Mutating an antibody against a Cuscuta epithymum glutaredoxin domain

The target is a glutaredoxin domain-containing protein from Cuscuta epithymum: MAEMVNDLANEHPVVLFRKDEECCQCESIISLVQGNYGASLQIYNLDEQEEGDAMKEHLQSLGQLPAVYMGGNHLGSTEELLSMSITGTLKPTLLQVGAIFL

The starting antibody Fv, numbered sequentially along each chain, is: VH: QVQLVESGGGLIQPGGSLRLSCAVSGFTVSKYYMTWVRQAPGKGLEWVSVINRDGETKYADSVVGRFTISRDNSKNTLYLQMNSLRAEDTAVYYCASSGGPYSLVALFAYWGQGTLVTVSS VL: DIQMTQSPSTLSASVGDRVTITCRASQSISSFLAWYQQKPGKAPKLLIYDASTLQSGVPSRFSGSGSGTEFTLTISSLQPDDFATYYCQQYWEPYPPTFGQGTKVDIK

Here is the predicted structure of the unmutated complex.
């Protein structure tokens, strides 16, 4: 499953893996990435994915859901993204992975 | 092994046109951010243009409206069409690439050998 | 655009010398800085990225440091292969990325 998750994560500059649309924590992630910066964000609902349960188990072994990938690398979840926003490194990182092309 | 090979440079009069090519092997040109960087004789490096994975393009102010970056995915080749050439466009033109498809898109891990463009009457 | 200023513009050094080159950014770029080496008639070669991370295959005598607005490239013991021009580049703002004007390291 690591290979399948990594394949999906490498198809877009920023990827959010979540269980389903009822993810309350995801609103912060969506607001920061799409809302604040207009950045490209691909969202996968694991309940809708073929092999979704196996991918969920793999992602939970790395950290918590929801899980964020930037530039094909596992970043973590809401806390890590908020830390980047607070430290001012979020926008530059979004630019460098190609999520913003202004 | 990654290889970038520029061609199409030469001597041209001001106002003329020239098309540079960059043949790419070792990766798929459409999966990477591809960039042209130039260097006037005895001078430093100047970014010229980029094309992203979606085919969107950006240009330096000094060349916008005159130069067009493009690619032909079937030939795995990057191009720079240069129109309305001026003496200040005289430079060695390098094609360059990031080291990964979504990582450090403006960090140039791969470079060609360069092709010289001379604009002189 | 972020302006990158290198110093010195040229330096003369002998084999075995410790060489230090400075790069200053017109605004904070965190650690989003690369160093390139260029020899006459050749393309630039990436040496260092993220201010201090050596690119694969680069000799350990090269090192980088700094963050914010001031950065240094150090060659601990200069070798004959190291006589070249060195460029810093910021990639904090990637459209456009910008380069320093270069530092030429000549044999004394």
């Amino acid at each position: 499953m690591a290979e399948m998750v990594n394949d999906l994560a490498n198809e877009h500059p920023v990827v959010l893996f979540r269980k389903d649309e009822e993810c309350c924590q995801c609103e912060s992630i969506i607001s920061l990435v799409q809302g604040n910066y207009g950045a490209s964000l691909q969202i996968y609902n694991l309940d809708e994915q073929e092999e979704g349960d196996a991918m969920k188990e793999h992602l939970q072994s790395l950290g918590q859901l929801p899980a964020v990938y930037m530039g094909g690398n596992h970043l973590g979840s809401t806390e890590e993204l908020l830390s980047m926003s607070i430290t001012g490194t979020l926008k530059p990182t979004l630019l460098q992975v190609g999520a913003i092309f202004l | 092994q990654v290889q970038l090979v520029e061609s199409g440079g030469g001597l041209i009069q001001p106002g003329g046109s020239l098309r540079l090519s960059c043949a790419v092997s070792g990766f798929t040109v459409s999966k990477y951010y591809m960039t042209w960087v130039r260097q006037a004789p005895g001078k430093g490096l100047e970014w010229v243009s980029v094309i992203n994975r979606d085919g969107e393009t950006k240009y330096a102010d000094s060349v916008v409206g005159r130069f067009t970056i493009s690619r032909d995915n079937s030939k795995n080749t990057l191009y720079l069409q240069m129109n309305s050439l001026r003496a200040e466009d005289t430079a060695v033109y390098y094609c360059a690439s990031s080291g990964g498809p979504y990582s450090l898109v403006a960090l140039f891990a791969y470079w060609g050998q360069g092709t010289l463009v001379t604009v002189s009457s | 655009d972020i302006q990158m200023t290198q110093s010195p513009s040229t330096l003369s050094a002998s084999v075995g010398d410790r060489v230090t080159i400075t790069c200053r950014a017109s605004q904070s770029i965190s650690s989003f800085l690369a160093w390139y080496q260029q020899k006459p008639g050749k393309a630039p070669k990436l040496l260092i990225y993220d201010a201090s991370t050596l690119q694969s295959g680069v000799p350990s005598r090269f090192s980088g440091s700094g963050s914010g607005t001031e950065f240094t490239l150090t060659i601990s013991s200069l070798q004959p292969d190291d006589f070249a021009t060195y460029y810093c580049q910021q990639y904090w703002e990637p459209y456009p990325p910008t380069f320093g004007q270069g530092t030429k390291v000549d044999i004394k």

All structures and binding effects here are computed predictions that have not been tested by experiment.

The first design carries heavy-chain Glu56Phe, which is predicted to be deleterious. The glutamate, in CDR-H2, rests against target Phe101. Another aromatic ring might seem a natural partner, but with phenylalanine the complex cannot be modeled reliably. The starting antibody remains the working design.

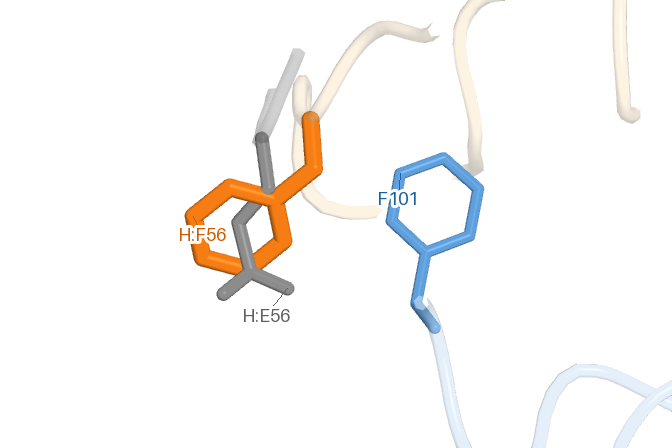
Heavy-chain Glu56Phe beside target Phe101, with the old side chain in gray, the new one in orange and the target in blue. Throughout, dashed lines are the polar contacts of just the one model drawn; the discussion ignores those that don't recur across predictions.

Light-chain Tyr91Phe, in CDR-L3, is predicted to boost binding. Either residue lies against target Gln96 and hydrogen bonds to it through the backbone, so neither contact needs the hydroxyl. Elsewhere, the backbones of heavy-chain Val105 and Ala106 gain hydrogen bonds to that glutamine, while heavy-chain Lys58 loses its bond to the backbone of target Leu102. Removing the hydroxyl may let the loops settle more closely around Gln96. The mutation joins the working design.

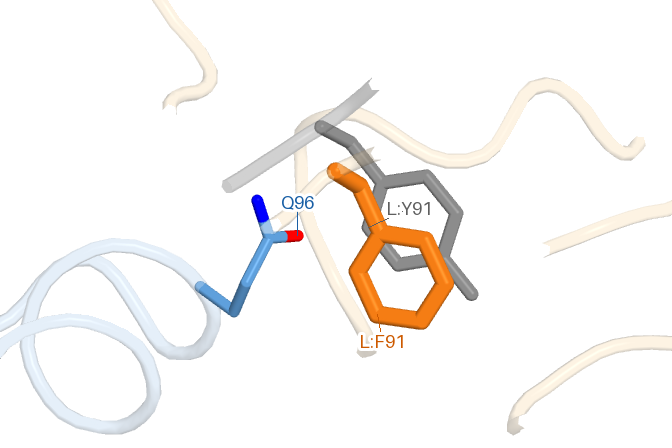
Light-chain Tyr91Phe with target Gln96.

With light-chain Phe32Leu, in CDR-L1, predicted affinity falls. The phenylalanine spans target Thr89, Pro92 and Gln96, whereas leucine reaches only Gln96. The newly gained heavy-chain bonds to that glutamine also disappear, although the heavy-chain Lys58 bond returns. Leucine seems too small to cover this helical surface, and phenylalanine stays.

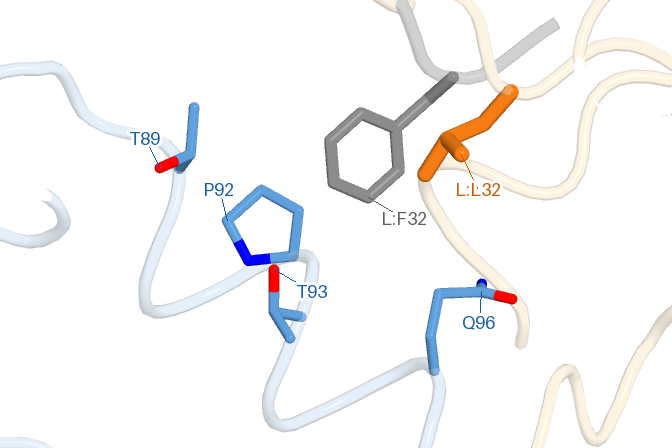
Light-chain Phe32Leu with target Thr89, Pro92, Thr93 and Gln96.

A design pairing heavy-chain Val105His with light-chain Ser30Phe is expected to be a much weaker binder. The valine, in CDR-H3, sits against target Gln96 and hydrogen bonds to it through the backbone, while the serine only grazes target Thr89. No dependable binding geometry emerges for the variant. A larger, polar histidine could crowd the glutamine, but the two effects cannot be separated, and neither mutation is kept.

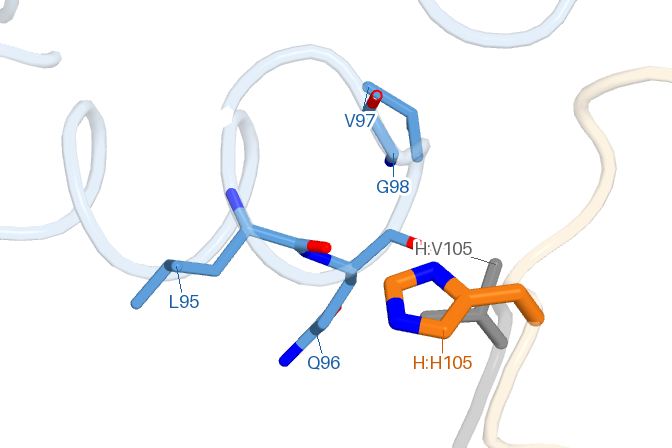
Heavy-chain Val105His with target Leu95, Gln96, Val97 and Gly98.

Light-chain Pro94Ala is computed to be favorable. Proline and alanine both touch target Leu95, so the contacts do not explain the gain. Perhaps CDR-L3 fits better without proline's constraint on its backbone. The alanine is carried forward.

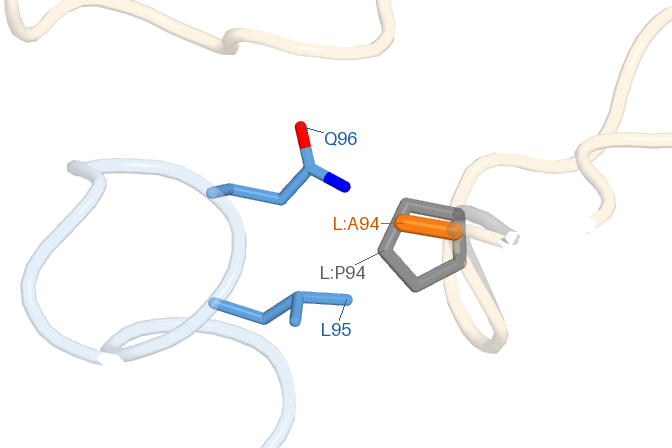
Light-chain Pro94Ala with target Leu95 and Gln96.

Heavy-chain Leu104Asp together with light-chain Tyr95His is predicted to diminish binding sharply. The leucine shares a backbone-to-backbone hydrogen bond with target Gln96, and the tyrosine lies against target Phe101. The variant's placement is uncertain. Burying a charge in CDR-H3 could be costly, as could offering Phe101 a smaller, more polar ring. Both mutations are dropped.

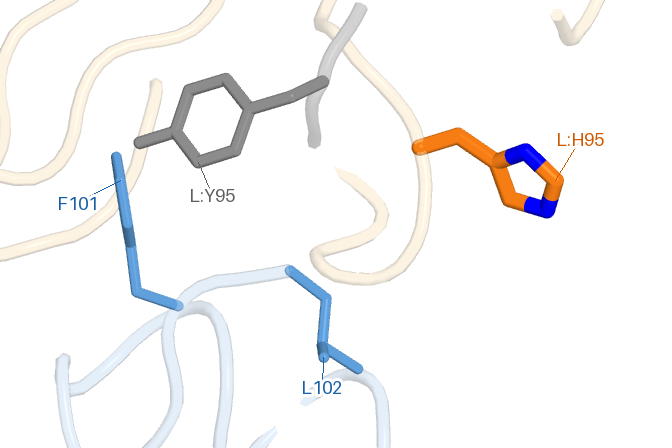
Light-chain Tyr95His, overlaid on the earlier design's pose, with target Phe101 and Leu102.

Combining heavy-chain Thr57Asn and Tyr102Leu is computed to be highly unfavorable. The threonine makes only glancing contact with target Phe101. The tyrosine, in CDR-H3, covers target Glu11, His12 and Pro13 and hydrogen bonds to the Glu11 backbone, which a leucine side chain cannot do. With two mutations and no trustworthy model of the complex, the cause remains open. The working design is unchanged.

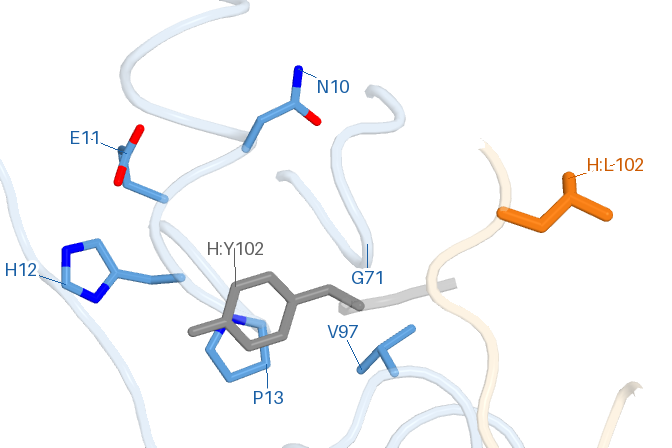
Heavy-chain Tyr102Leu, overlaid on the earlier design's pose, with target Asn10 through Pro13.

Predicted affinity falls steeply with heavy-chain Tyr102Phe plus light-chain Ala94Pro. Phenylalanine covers target Asn10 through Pro13 but lacks the bond to Glu11, and proline still meets target Leu95. Heavy-chain Ala106 loses its bond to target Gln96 and light-chain Trp92 leaves target Thr89, though heavy-chain Tyr33 and Lys58 gain bonds to the target backbone. Because the proline undoes an earlier gain, the missing hydroxyl cannot be assigned all the blame. The pair is set aside.

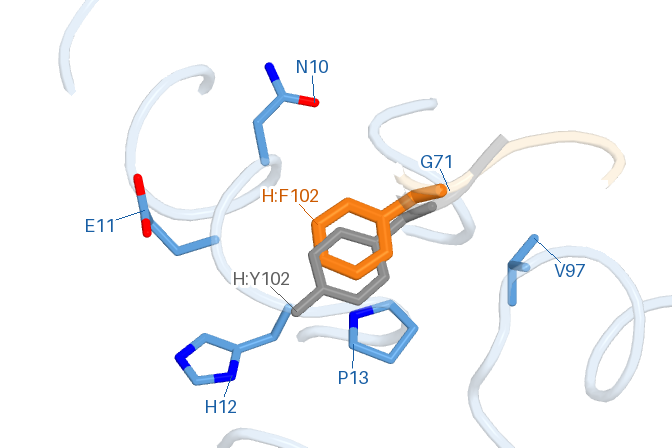
Heavy-chain Tyr102Phe with target Asn10 through Pro13, Gly71 and Val97.

Light-chain Trp92Leu with Tyr95Lys is predicted to be strongly deleterious. The tryptophan lies over target Thr89 and Pro92, and the tyrosine meets target Phe101. Without these CDR-L3 rings, the antibody finds no well-defined position on the target. Losing their broad, flat surfaces is a plausible cause, and both are retained.

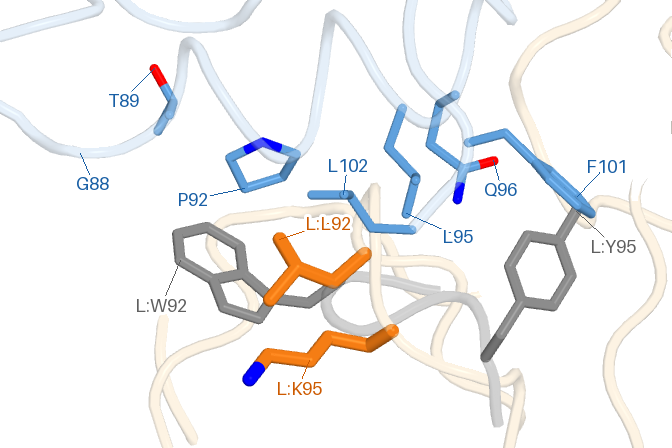
Light-chain Trp92Leu and Tyr95Lys, overlaid on the earlier design's pose, with target residues including Thr89, Pro92 and Phe101.

Heavy-chain Tyr102Val is predicted to diminish binding greatly. Valine has neither the tyrosine's reach across target Glu11, His12 and Pro13 nor a hydroxyl to offer the Glu11 backbone, and the modeled complex is unreliable. The loop as it stands apparently cannot compensate, so the working design keeps tyrosine.

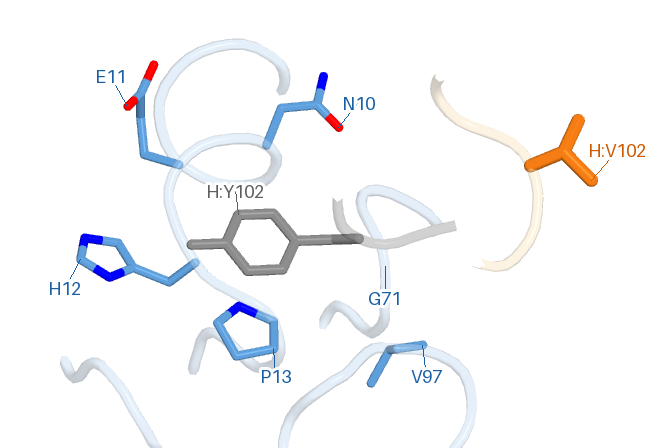
Heavy-chain Tyr102Val, overlaid on the earlier design's pose, with target Asn10 through Pro13.

The design with light-chain Ala94Phe is expected to be a far weaker binder. Alanine sits against target Leu95, and the variant cannot be placed with confidence. Since alanine outperforms both proline and phenylalanine, this spot probably has little room, even for a hydrophobic group. Alanine stays.

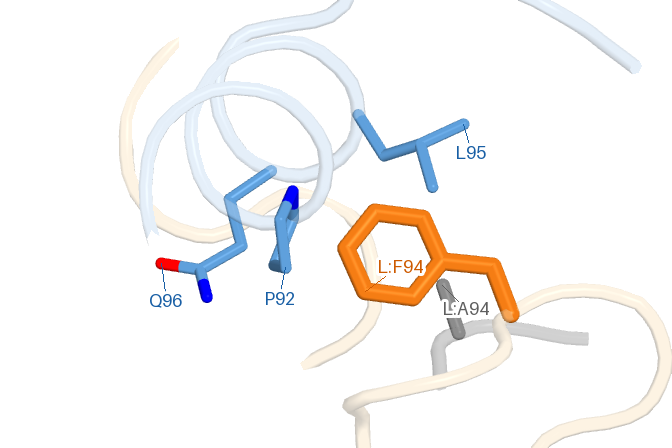
Light-chain Ala94Phe with target Pro92, Leu95 and Gln96.

With heavy-chain Leu104Phe and Ala106Ser, predicted affinity rises. Position 104 trades its backbone bond to target Gln96 for contact with target Thr93, Gln96 and Val97. Serine keeps the alanine's backbone bond to Gln96 and adds a bond from its hydroxyl. Meanwhile, light-chain Phe32 loses contact with Gln96, and light-chain Ala94 with target Leu95. A ring along the helix and a polar partner for the glutamine's amide plausibly outweigh those losses, though neither is tested alone. Both enter the working design.

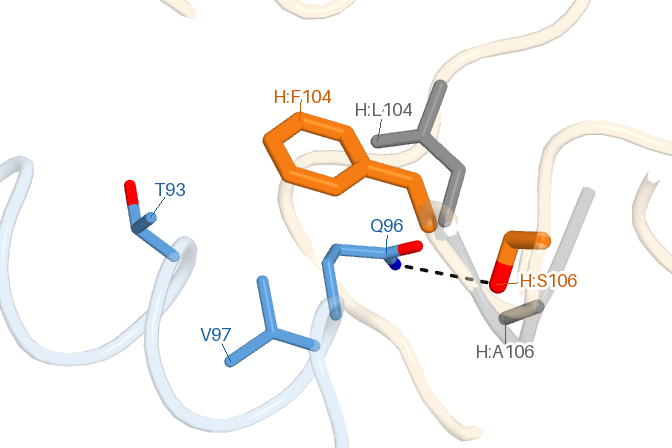
Heavy-chain Leu104Phe and Ala106Ser with target Thr93, Gln96 and Val97.

Heavy-chain Glu56Gln is predicted to be neutral. Glutamine leans on target Phe101 just as glutamate does. Taken with the earlier loss from phenylalanine, this suggests that shape matters more than charge here. Glutamate is retained.

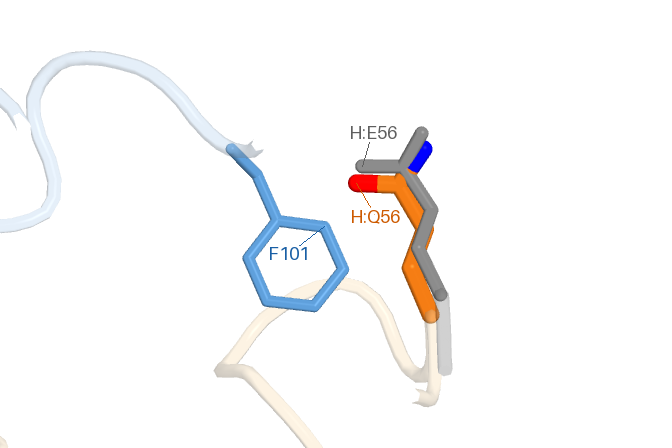
Heavy-chain Glu56Gln with target Phe101.

Light-chain Trp92Gly is computed to be unfavorable. Tryptophan covers target Gly88, Thr89 and Pro92, while glycine merely brushes Pro92, Leu95 and Gln96. Heavy-chain Phe104 also loses its packing along the helix, though it gains a backbone bond to target Gln96. New contacts from light-chain Phe32 and Phe91 seem insufficient to compensate. The tryptophan may help position the neighboring loops, and it stays.

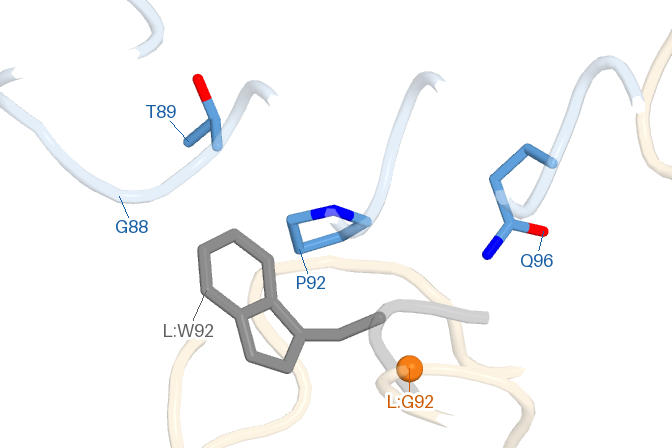
Light-chain Trp92Gly with target Gly88, Thr89, Pro92 and Gln96.

Heavy-chain Gly99Ser combined with Tyr102Val is predicted to be beneficial. Position 99 has no consistent target contact before or after. Valine gives up the tyrosine's contact and hydrogen bond with target Glu11, keeps Asn10, His12 and Pro13, and adds Gly71. The same valine was strongly unfavorable earlier, so context matters. Serine may steady CDR-H3, or heavy-chain Phe104 and Ser106, acquired since then, may have changed how the loop sits. Both mutations are carried forward.

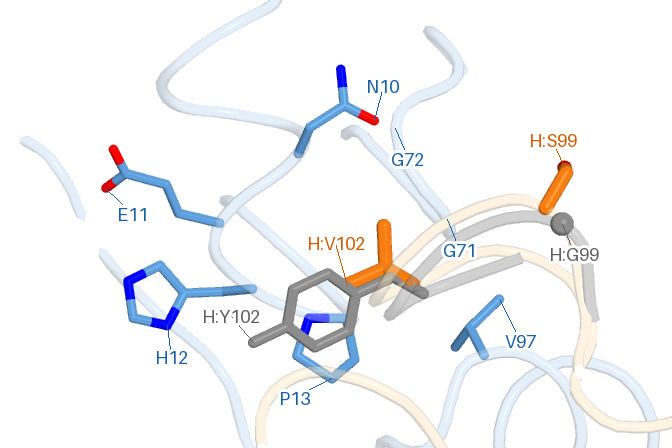
Heavy-chain Gly99Ser and Tyr102Val with target Asn10 through Pro13, Gly71, Gly72 and Val97.

Heavy-chain Pro101Glu is predicted to diminish binding. The proline only skims target Asn10, and glutamate makes no lasting contact. Next door, however, heavy-chain Val102 loses target Asn10, His12 and Pro13. The rigid proline probably holds its neighbor in place, and it is kept.

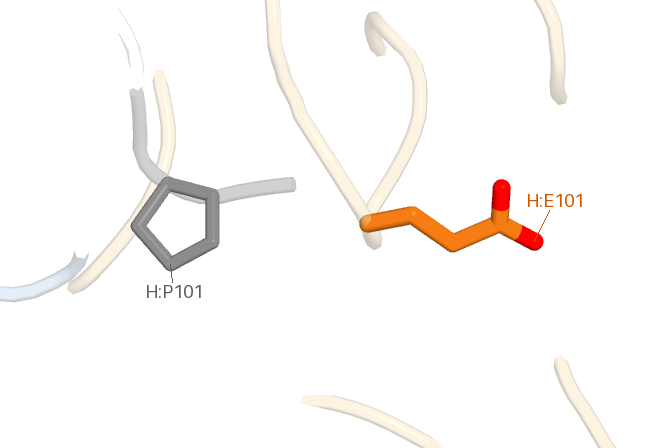
Heavy-chain Pro101Glu, with the old binder overlaid on the new pose.

Light-chain Ser30His leaves predicted affinity about the same. Histidine makes fuller contact with target Thr89 than serine does, but added contact at this apparently peripheral spot brings no clear benefit. Serine stays.

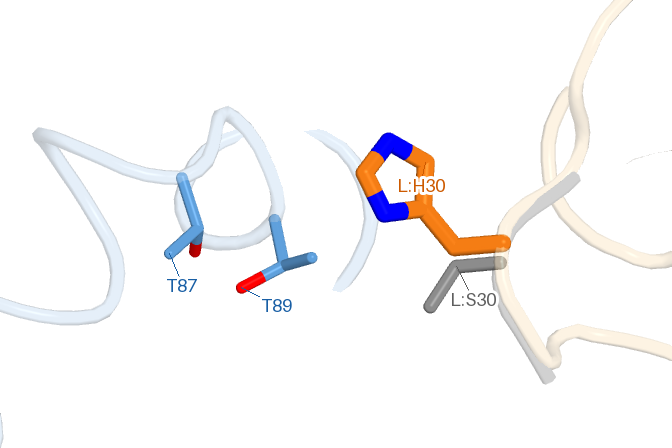
Light-chain Ser30His with target Thr87 and Thr89.

The best design overall carries heavy-chain Gly99Ser, Tyr102Val, Leu104Phe and Ala106Ser, with light-chain Tyr91Phe and Pro94Ala. It is expected to be a much stronger binder than the starting antibody, and its interface is modeled with confidence.

Its sequence is: VH: QVQLVESGGGLIQPGGSLRLSCAVSGFTVSKYYMTWVRQAPGKGLEWVSVINRDGETKYADSVVGRFTISRDNSKNTLYLQMNSLRAEDTAVYYCASSSGPVSFVSLFAYWGQGTLVTVSS VL: DIQMTQSPSTLSASVGDRVTITCRASQSISSFLAWYQQKPGKAPKLLIYDASTLQSGVPSRFSGSGSGTEFTLTISSLQPDDFATYYCQQFWEAYPPTFGQGTKVDIK

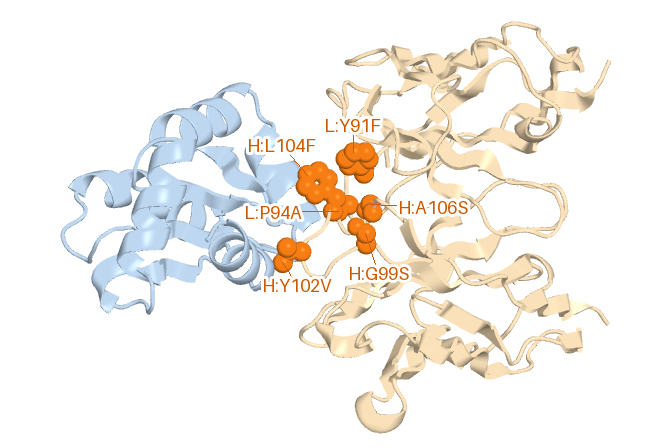
The final complex, with the target in pale blue, the antibody in pale orange and the side chains that differ from the start as orange spheres.

The predictions favor a binder that surrounds target Gln96 with hydrogen bonds, here from the backbones of heavy-chain Val105 and Ser106 and light-chain Phe91, plus the serine's hydroxyl. They also favor aromatic cover for the helix from target Thr89 to Val97, supplied by light-chain Phe32 and Trp92 and heavy-chain Phe104. Target Phe101 is cradled by light-chain Tyr95 and heavy-chain Tyr33, Val50, Asn52, Glu56 and Lys58, with glutamine serving about as well at position 56. The patch around target His12 and Pro13 accepts a compact valine at heavy-chain 102, though that is favorable only alongside the other CDR-H3 mutations.

The models argue against shrinking light-chain Phe32 or Trp92, placing a bulky ring at light-chain 94 or heavy-chain 56, and swapping heavy-chain Pro101 for glutamate. Polar or charged replacements at heavy-chain 104 and 105 and light-chain 95 also look risky, although they appear only in paired mutations.